# Reading a Minibinder Interface, One Substitution at a Time

The target is the four helix bundle protein from Niastella vici.

Target sequence: MSINTFLDLEVYQLAHKFAMKIFEITHRFPPEEKYSLTDQIRRSSRSIAVNTAEGWGKRLYVGNFKRHLVDGMGSLEESKSWLLFAKDCNYIAIDIYNQLFAEAEVLGSKLRRLYDNWKDFNT

Starting binder, the first parent: HREEEREKRREEKEDELEVYEEQYFDYKNAGANEKPKPGSGPNPEEEKRIKKYEKFMMELKKEIEEAQKELEELAKQ

The predicted pose of the binder on its target:
Amino acid sequence: MSINTFLDLEVYQLAHKFAMKIFEITHRFPPEEKYSLTDQIRRSSRSIAVNTAEGWGKRLYVGNFKRHLVDGMGSLEESKSWLLFAKDCNYIAIDIYNQLFAEAEVLGSKLRRLYDNWKDFNT
Amino acid sequence: HREEEREKRREEKEDELEVYEEQYFDYKNAGANEKPKPGSGPNPEEEKRIKKYEKFMMELKKEIEEAQKELEELAKQ
């Protein structure tokens, strides 16, 4: 129950899990995409978790924490766009796309709730 | 319609409660070091800091209690 590290934060755990699923599905992407779509979606999806962790480390300064959460939200939307390209290029099946997109929507909702409800100590 | 709206409202409130609890316990762990030292004389800055902390923790606890009550009401429906 006690929150002592970013590893205990639900949003981090979900973001990390999402990035790992992206890593797994991109393993089969064509070699031509290695330094293109594969690189980009792996980078953007990992960035969600990393921004959450970095923001957590600065959380006593609410503005810094929330700035990182916004950056994480941006990386999430970028990842959703790359997923759409992956689907349209036929790199992933429609059911895998739908599953990952739904997971991204849940993650986005959780990020927004954290942003909206984390109280500023100085107010 | 109504069942979907009730489910969405419950999920939103559960998420809010979780954030308040996360912050409450994080600050409670940090706040263990906010107590006045035994035998020290009056310190206005320390007293101000302690009162600010106590007020903040009380507001978080209030938010937690309100969210819990709303979830209980949603469960009765």
């Amino acid at each position: 129950m006690s929150i002592n590290t970013f590893l205990d934060l639900e949003v981090y755990q979900l973001a990390h899990k999402f990035a790992m699923k992206i890593f797994e599905i991109t393993h089969r992407f064509p070699p031509e995409e290695k330094y293109s779509l594969t690189d980009q979606i792996r980078r953007s999806s990992r960035s969600i978790a990393v921004n959450t962790a970095e923001g957590w480390g600065k959380r006593l300064y609410v503005g810094n924490f929330k700035r990182h959460l916004v950056d994480g939200m941006g990386s999430l939307e970028e990842s959703k766009s790359w997923l759409l390209f992956a689907k349209d290029c036929n790199y992933i099946a429609i059911d895998i796309y739908n599953q990952l997109f739904a997971e991204a929507e849940v993650l986005g909702s959780k990020l927004r709730r954290l942003y909206d409800n984390w109280k500023d100590f100085n107010t | 319609h109504r069942e979907e709206e009730r489910e969405k409202r419950r999920e939103e409130k559960e998420d809010e409660l979780e954030v308040y609890e996360e912050q409450y316990f994080d600050y409670k762990n940090a706040g263990a070091n906010e107590k006045p030292k035994p035998g020290s004389g009056p310190n206005p800055e320390e007293e101000k800091r302690i009162k600010k902390y106590e007020k903040f923790m009380m507001e978080l606890k209030k938010e937690i209690e309100e969210a819990q009550k709303e979830l209980e009401e949603l469960a009765k429906q």

All structures here, and all verdicts on binding, come from a computer model's predictions and not from laboratory measurement.

## Gln23Trp with Asp26Val

Q: Is Gln23Trp with Asp26Val a neutral change as far as predicted binding goes?

A: No, it's detrimental by prediction, and the parent stays. Both residues sit on the binder's first helix. In the parent, Gln23 packs against the target's Trp118 and Lys119 and its side chain hydrogen-bonds to the backbone of Lys119, while Asp26 forms a salt bridge with the target's Arg59. The variant has no reliable predicted pose, so its new contacts can't be read. Perhaps valine, small and uncharged, offers too little in exchange for that salt bridge.

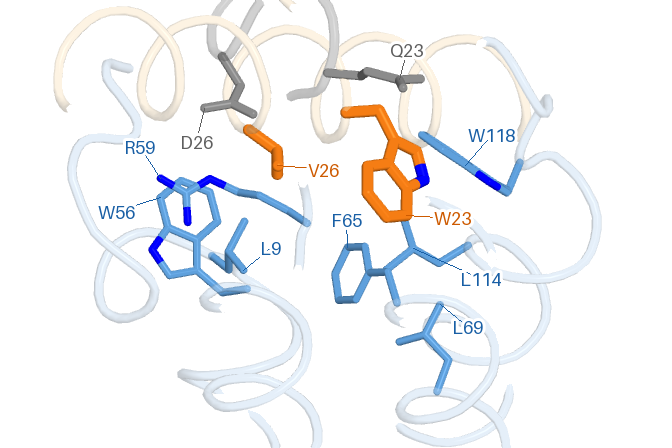
Gln23Trp and Asp26Val, with the old side chains gray, the new ones orange and target residues including Trp56, Arg59 and Trp118 blue. Throughout, dashed lines are the polar contacts of just the one model drawn; only those that persist from model to model count as bonds in the text.

## Tyr20His with Gln23Tyr

Q: Is Tyr20His with Gln23Tyr harmful or helpful to predicted binding?

A: Harmful, apparently, so the parent is kept. Tyr20, on helix 1, packs on the target's Asn117 and Lys119; Gln23 holds Trp118 and Lys119 as before. Again the model doesn't settle on a trustworthy pose. Histidine is smaller than tyrosine and may cover less of the target, but the pair can't tell us which substitution does the damage.

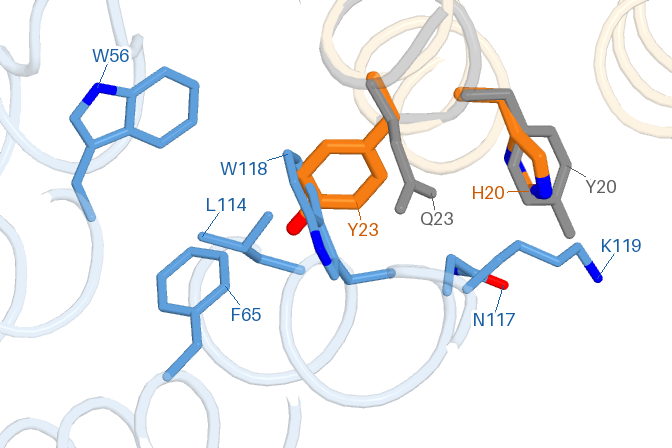
Tyr20His and Gln23Tyr, laid onto the earlier design's pose, near the target's Asn117, Trp118 and Lys119.

## Glu21Ile with Glu59Thr

Q: Categorise Glu21Ile with Glu59Thr: affinity-enhancing, affinity-reducing or affinity-neutral by prediction?

A: Affinity-enhancing, as predicted, and both substitutions enter the new parent. Yet neither glutamate, one on each helix, has a steady target contact beforehand. Afterwards Ile21 still has none, and Thr59 only grazes the target's Lys119. The contacts leave the gain largely unexplained; shedding two negative charges from a very acidic binder is one possibility.

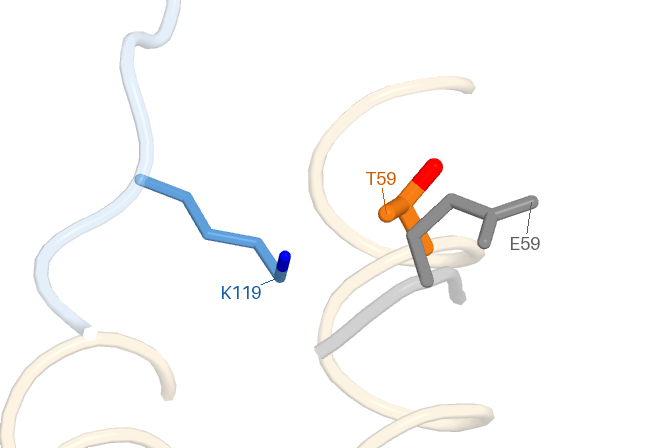
Glu59Thr on helix 2, beside the target's Lys119.

## Gln23Met with Lys52Arg

Q: Is Gln23Met with Lys52Arg a neutral change as far as predicted binding goes?

A: No, it's detrimental, with a large predicted loss, and the parent stands. Gln23 still packs on the target's Trp118 and Lys119 and bonds to the Lys119 backbone. Lys52, on helix 2, packs on the target's Phe121. No dependable pose emerges for the variant. Methionine is poorly suited to replacing glutamine's hydrogen bond, which may contribute; arginine at least keeps lysine's positive charge.

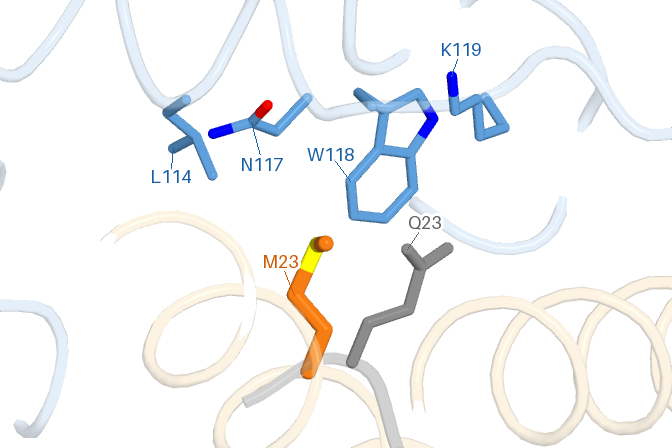
Gln23Met near the target's Leu114, Asn117, Trp118 and Lys119.

## Glu16Gln with Val19Ala

Q: Is Glu16Gln with Val19Ala harmful or helpful to predicted binding?

A: Harmful, apparently, and by a wide margin, so neither substitution is carried forward. On helix 1, Glu16 packs on the target's Asn117, and Val19 on its Leu114, Asn117 and Trp118. The variant's pose is too uncertain to show what replaces these contacts. One possible cost is the lost negative charge at 16, since the neighbouring Asp15 pairs with the target's Lys110. The two changes remain entangled.

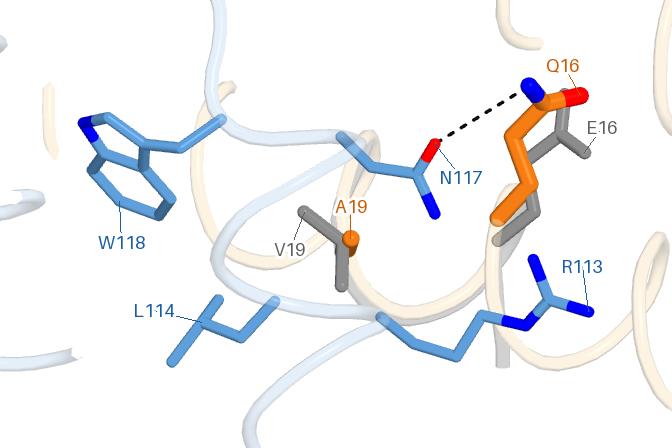
Glu16Gln and Val19Ala facing the target's Arg113, Leu114, Asn117 and Trp118.

## Asp26Asn

Q: Categorise Asp26Asn: affinity-enhancing, affinity-reducing or affinity-neutral by prediction?

A: Affinity-reducing, with a large predicted drop; the parent remains. This substitution stands alone, so the result belongs to it. Asp26 packs on the target's Trp56 and Arg59 and pairs its negative charge with Arg59. Asparagine is nearly the same size but neutral, so losing the salt bridge with no added packing is a likely reason. The variant's own pose is not confident.

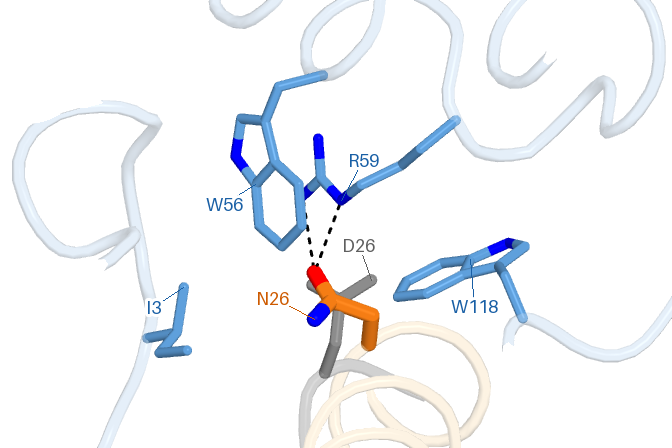
Asp26Asn near the target's Ile3, Trp56, Arg59 and Trp118.

## Glu22Ala

Q: Is Glu22Ala a neutral change as far as predicted binding goes?

A: No, it's beneficial by prediction, and alanine joins the parent. Glu22, on helix 1, packs on the target's Ile3; Ala22 keeps that contact and adds Trp56. Nearby, the binder's Glu18 now packs on Ile3 and Leu9, and its side chain hydrogen-bonds to the backbone of the target's Glu10. Glu12's salt bridge with Arg113 and Glu16's packing on Asn117 are lost. A small nonpolar side chain probably suits this greasy patch better than a charged one.

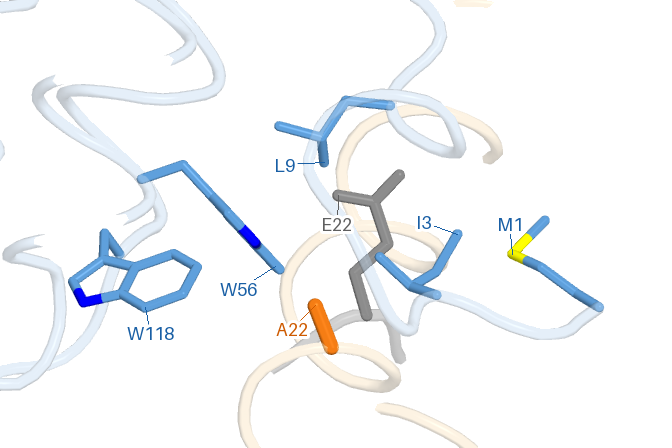
Glu22Ala among the target's Met1, Ile3, Leu9, Trp56 and Trp118.

## Glu18Leu with Lys52Gln

Q: Is Glu18Leu with Lys52Gln harmful or helpful to predicted binding?

A: Harmful, apparently, and strongly so; the parent holds. Glu18 packs on the target's Met1, Ile3 and Leu9 and bonds to the Glu10 backbone, but Leu18 keeps only Met1. Lys52 packs on the target's Phe121 and Asn122 and hydrogen-bonds to Asn122, whereas Gln52 has no steady contact. Ala22 also loses Ile3 and Trp56. Leucine cannot make glutamate's hydrogen bond, a plausible part of the loss, though Lys52Gln may share the blame.

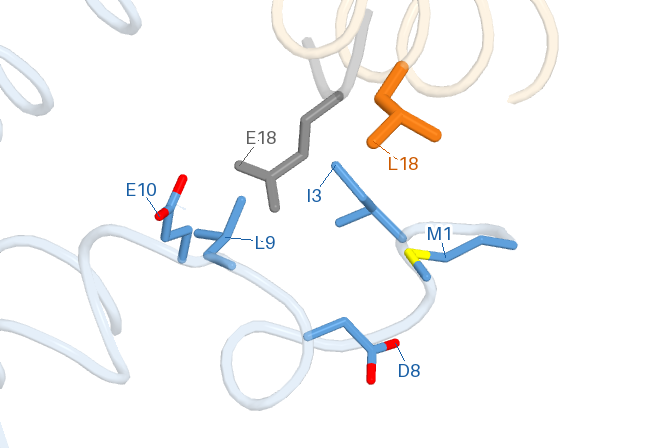
Glu18Leu beside the target's Met1, Ile3, Asp8, Leu9 and Glu10.

## Glu18Tyr with Gln23Glu

Q: Categorise Glu18Tyr with Gln23Glu: affinity-enhancing, affinity-reducing or affinity-neutral by prediction?

A: Affinity-reducing, again by a large predicted margin, and the parent is unchanged. The parent's Glu18 has its contacts with Met1, Ile3, Leu9 and the Glu10 backbone, and Gln23 has Trp118 and Lys119. Neither new side chain is placed with confidence. Tyrosine is much bulkier than glutamate and may not fit at 18, but the pair doesn't separate that from the change at 23.

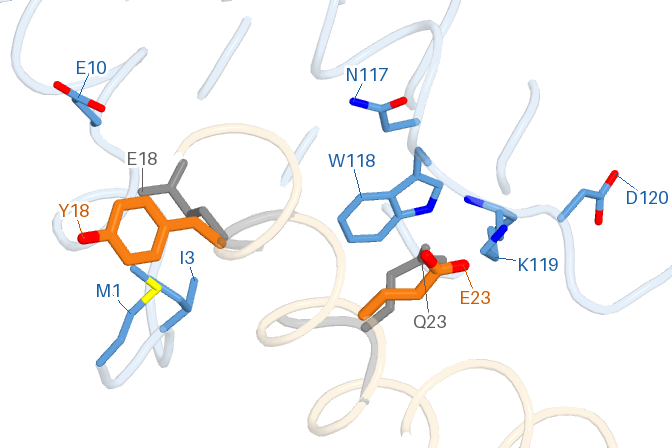
Glu18Tyr and Gln23Glu, laid onto the earlier design's pose, near target residues including Ile3, Glu10, Trp118 and Lys119.

## Glu18Lys with Glu63Lys

Q: Is Glu18Lys with Glu63Lys a neutral change as far as predicted binding goes?

A: No, it's detrimental by prediction, and both glutamates stay. Lys18 keeps packing on the target's Ile3 but loses Met1, Leu9 and the bond to the Glu10 backbone. On helix 2, Glu63 forms a salt bridge with the target's Lys119; Lys63 instead sets two positive charges close together. That repulsion is a likely cost, although the change at 18 may matter as much.

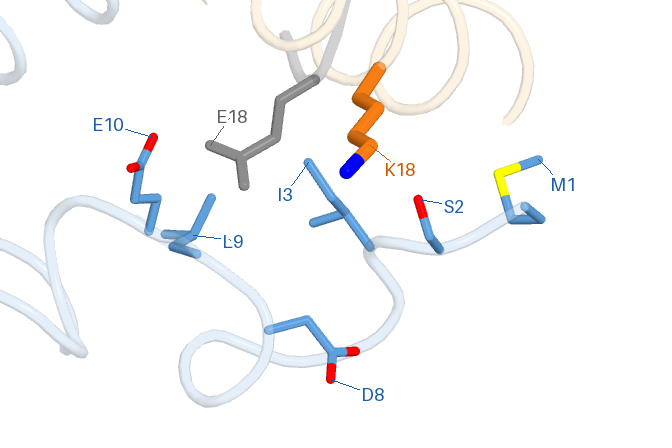
Glu18Lys near the target's Met1, Ile3, Leu9 and Glu10.

## Glu16Lys with Glu18Arg

Q: Is Glu16Lys with Glu18Arg harmful or helpful to predicted binding?

A: Harmful, apparently, so the parent continues. Lys16 actually packs on the target's Asn117 more firmly than Glu16 does, and Arg18 gains a salt bridge with the target's Glu10. But Arg18 gives up Met1, Leu9 and the backbone hydrogen bond, while Val19, Tyr20 and Ile21 each lose a contact. The new charge pair probably doesn't repay the lost packing; the separate effects are unknown.

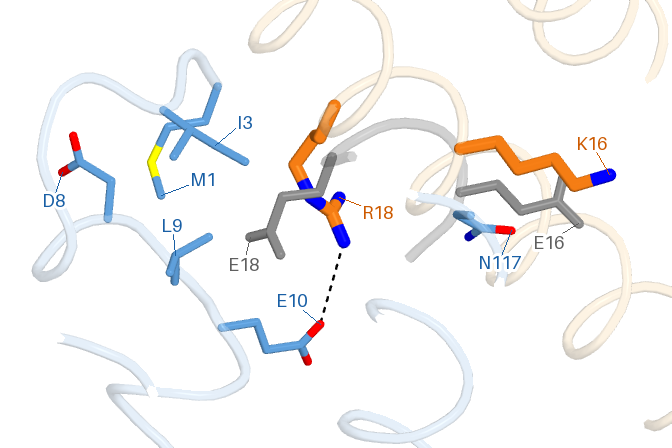
Glu16Lys and Glu18Arg near target residues including Ile3, Leu9, Glu10 and Asn117.

## Val19Ala with Phe56Asn

Q: Categorise Val19Ala with Phe56Asn: affinity-enhancing, affinity-reducing or affinity-neutral by prediction?

A: Affinity-enhancing, as predicted, and both substitutions are carried forward. Ala19 keeps only Asn117 of valine's three target contacts. On helix 2, Asn56 keeps Phe121 but drops Lys119. Meanwhile Ala22 reaches the target's Trp118, and the binder's Thr59 and Leu60 pack on Phe121. Smaller side chains may let these neighbours settle closer. Val19Ala also appears in the failed pairing with Glu16Gln, so its effect can't be judged apart from its company.

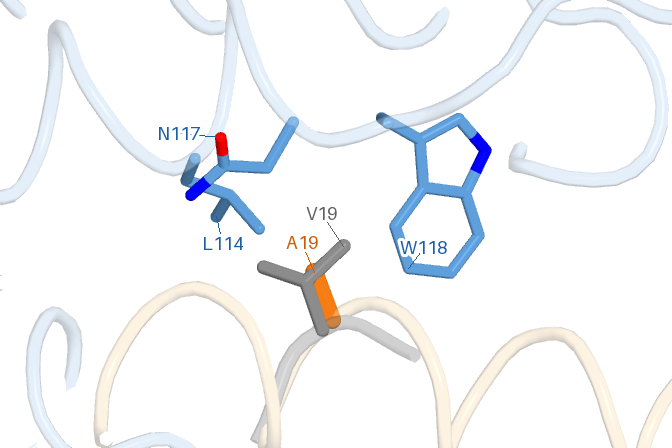
Val19Ala beside the target's Leu114, Asn117 and Trp118.

## Glu18Phe with Asn56Tyr

Q: Is Glu18Phe with Asn56Tyr a neutral change as far as predicted binding goes?

A: No, it's detrimental, with a large predicted loss, and the parent is retained. Glu18 packs on the target's Met1, Ile3 and Leu9 and bonds to the Glu10 backbone, despite the like charge of Glu10 nearby. Asn56 packs on Phe121. The variant has no confident pose. Phenylalanine has no polar group to replace glutamate's hydrogen bond, a possible reason, with Asn56Tyr's share unresolved.

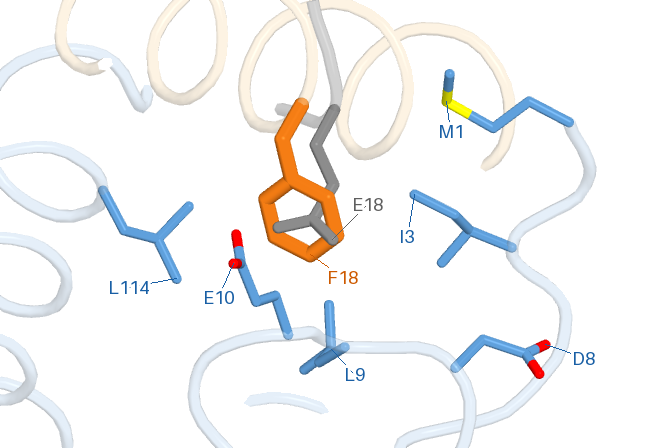
Glu18Phe near the target's Met1, Ile3, Leu9, Glu10 and Leu114.

## Leu17Gly with Tyr27Leu

Q: Is Leu17Gly with Tyr27Leu harmful or helpful to predicted binding?

A: Harmful, apparently, and severely, so the parent stays. Leu17 makes only a glancing contact with the target's Met1, while Tyr27, near the end of helix 1, packs on Phe121. The variant's placement is unreliable. Leucine lacks the aromatic ring that tyrosine offers Phe121, which may hurt, but glycine's removal of a whole side chain could matter too.

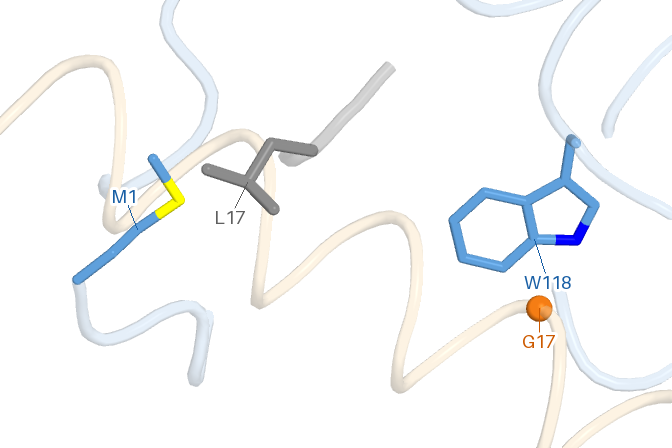
Leu17Gly, laid onto the earlier design's pose, near the target's Met1 and Trp118.

## Phe25Asp

Q: Categorise Phe25Asp: affinity-enhancing, affinity-reducing or affinity-neutral by prediction?

A: Affinity-neutral, as predicted, and the parent keeps phenylalanine. Phe25, on helix 1, has no steady target contact, and Asp25 only brushes the target's Ile3. With so little at stake in the interface, even a swap from aromatic to charged plausibly changes little.

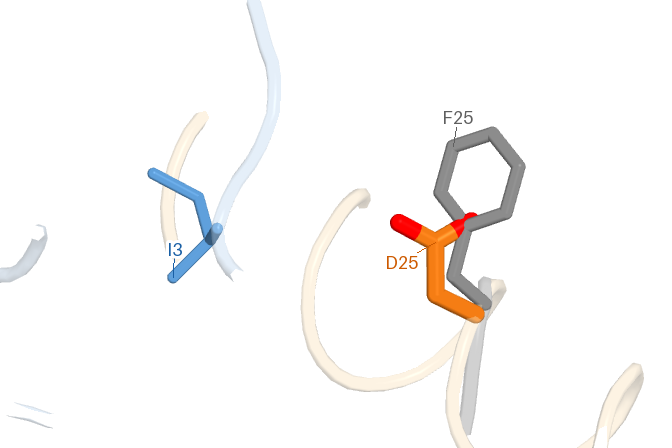
Phe25Asp near the target's Ile3.

## Glu18Met with Tyr20Asn

Q: Is Glu18Met with Tyr20Asn a neutral change as far as predicted binding goes?

A: No, it's detrimental, and the predicted loss is large; the parent remains. Met18 touches only the target's Met1, losing Ile3, Leu9 and the Glu10 backbone. Asn20 trades tyrosine's packing on Asn117 and Lys119 for a hydrogen bond to Lys119. Glu12 regains its salt bridge with Arg113, evidently not enough to compensate. Asparagine's smaller size may explain some of the lost packing, but the blame can't be divided.

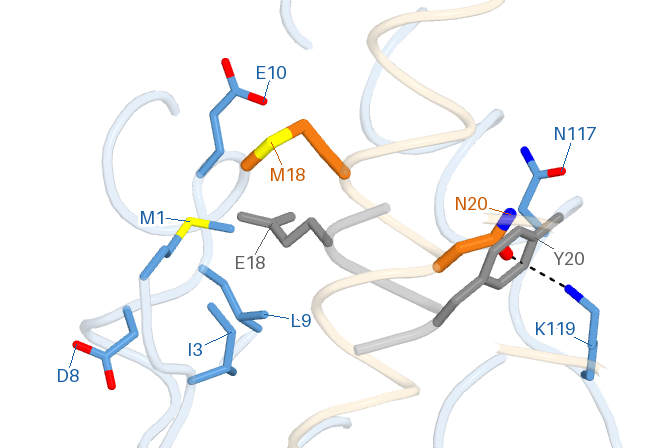
Glu18Met and Tyr20Asn near target residues including Met1, Ile3, Glu10, Asn117 and Lys119.

## Asp26Met with Gln68Lys

Q: Is Asp26Met with Gln68Lys harmful or helpful to predicted binding?

A: Helpful, apparently, and both substitutions join the parent. Asp26's salt bridge with the target's Arg59 disappears, but Met26 packs on Arg59, Leu60 and Trp118. Ile21 now packs on the target's Ile3, Tyr27 on its Leu60, and Glu11 pairs with Lys110. Position 68, on helix 2, has no steady contact before or after. Methionine's long nonpolar side chain may repay the lost charge pair with packing, as valine and asparagine seemingly do not, though Gln68Lys isn't tested alone.

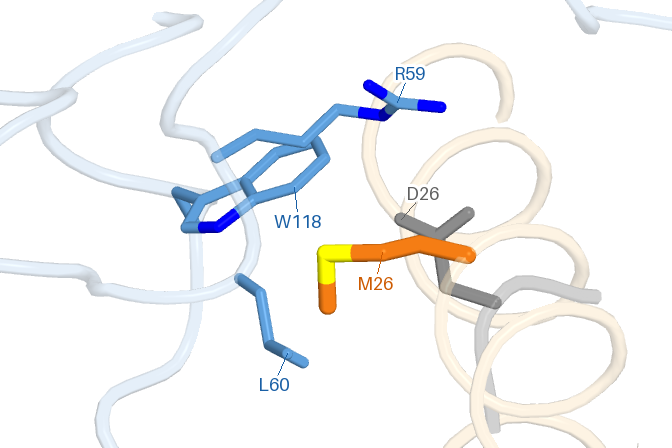
Asp26Met beside the target's Arg59, Leu60 and Trp118.

## Arg6Lys with Glu12Ala

Q: Categorise Arg6Lys with Glu12Ala: affinity-enhancing, affinity-reducing or affinity-neutral by prediction?

A: Affinity-neutral, as predicted, so the parent is left as it is. Position 6 has no steady target contact with either side chain, and lysine preserves arginine's positive charge. Glu12 packs on the target's Arg113, and Ala12 still does. That surviving contact fits the flat result.

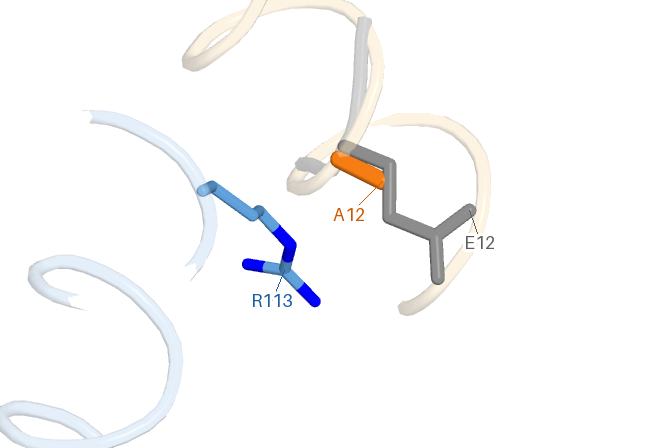
Glu12Ala beside the target's Arg113.

## Gln23Tyr

Q: Is Gln23Tyr a neutral change as far as predicted binding goes?

A: No, it's detrimental by prediction, and glutamine stays. Here the substitution is on its own. Tyr23 keeps the packing on the target's Trp118 and Lys119 and the bond to the Lys119 backbone, and even adds Phe121. Around it, however, Ala19 loses Asn117, Tyr20 loses Lys119 and Met26 loses Trp118. Tyrosine's extra bulk may disturb these neighbours.

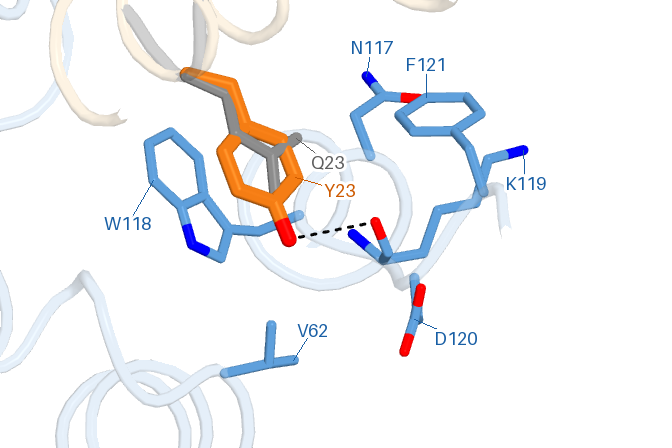
Gln23Tyr near target residues including Asn117, Trp118, Lys119 and Phe121.

## The final design

The best design is the parent that emerges from Asp26Met with Gln68Lys, predicted to be far better than the start. It carries Val19Ala, Glu21Ile, Glu22Ala, Asp26Met, Phe56Asn, Glu59Thr and Gln68Lys.

Final binder: HREEEREKRREEKEDELEAYIAQYFMYKNAGANEKPKPGSGPNPEEEKRIKKYEKNMMTLKKEIEEAKKELEELAKQ

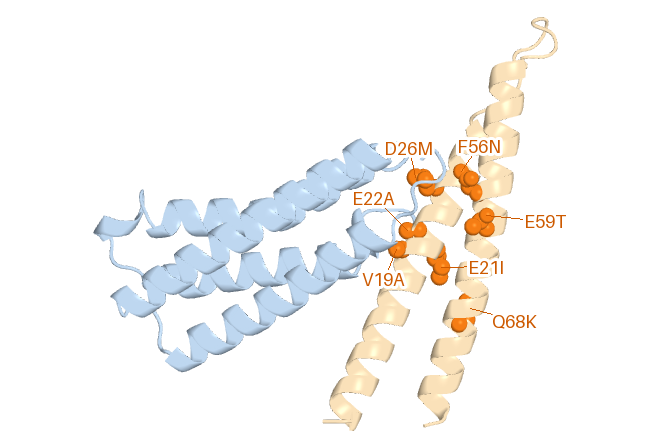
The whole final complex, with the target pale blue, the binder pale orange and the side chains that differ from the start as orange spheres.

## What this target wants from a binder

The predictions favor a first helix that does most of the work. At 18 they favor glutamate, which combines packing on Ile3 and Leu9 with a hydrogen bond to the Glu10 backbone; all six replacements tried there lose, though always alongside another change. At 23 they favor glutamine, and Gln23Tyr loses even alone, so keeping its contacts is not sufficient.

Position 22 favors small, nonpolar alanine against Ile3 and Trp56. Position 26 favors either a negative charge for Arg59 or, more tentatively, a long nonpolar side chain that also reaches Leu60 and Trp118; a neutral residue of aspartate's size is best avoided. Tyrosines at 20 and 27 look worth keeping for their packing, though they are only tested in pairs.

On helix 2, Glu63 suits Lys119, and a positive charge there is a poor bet. Small residues at 19 and 56 work together, but neither has been proved alone. Positions without steady contact, such as 25, seem more forgiving.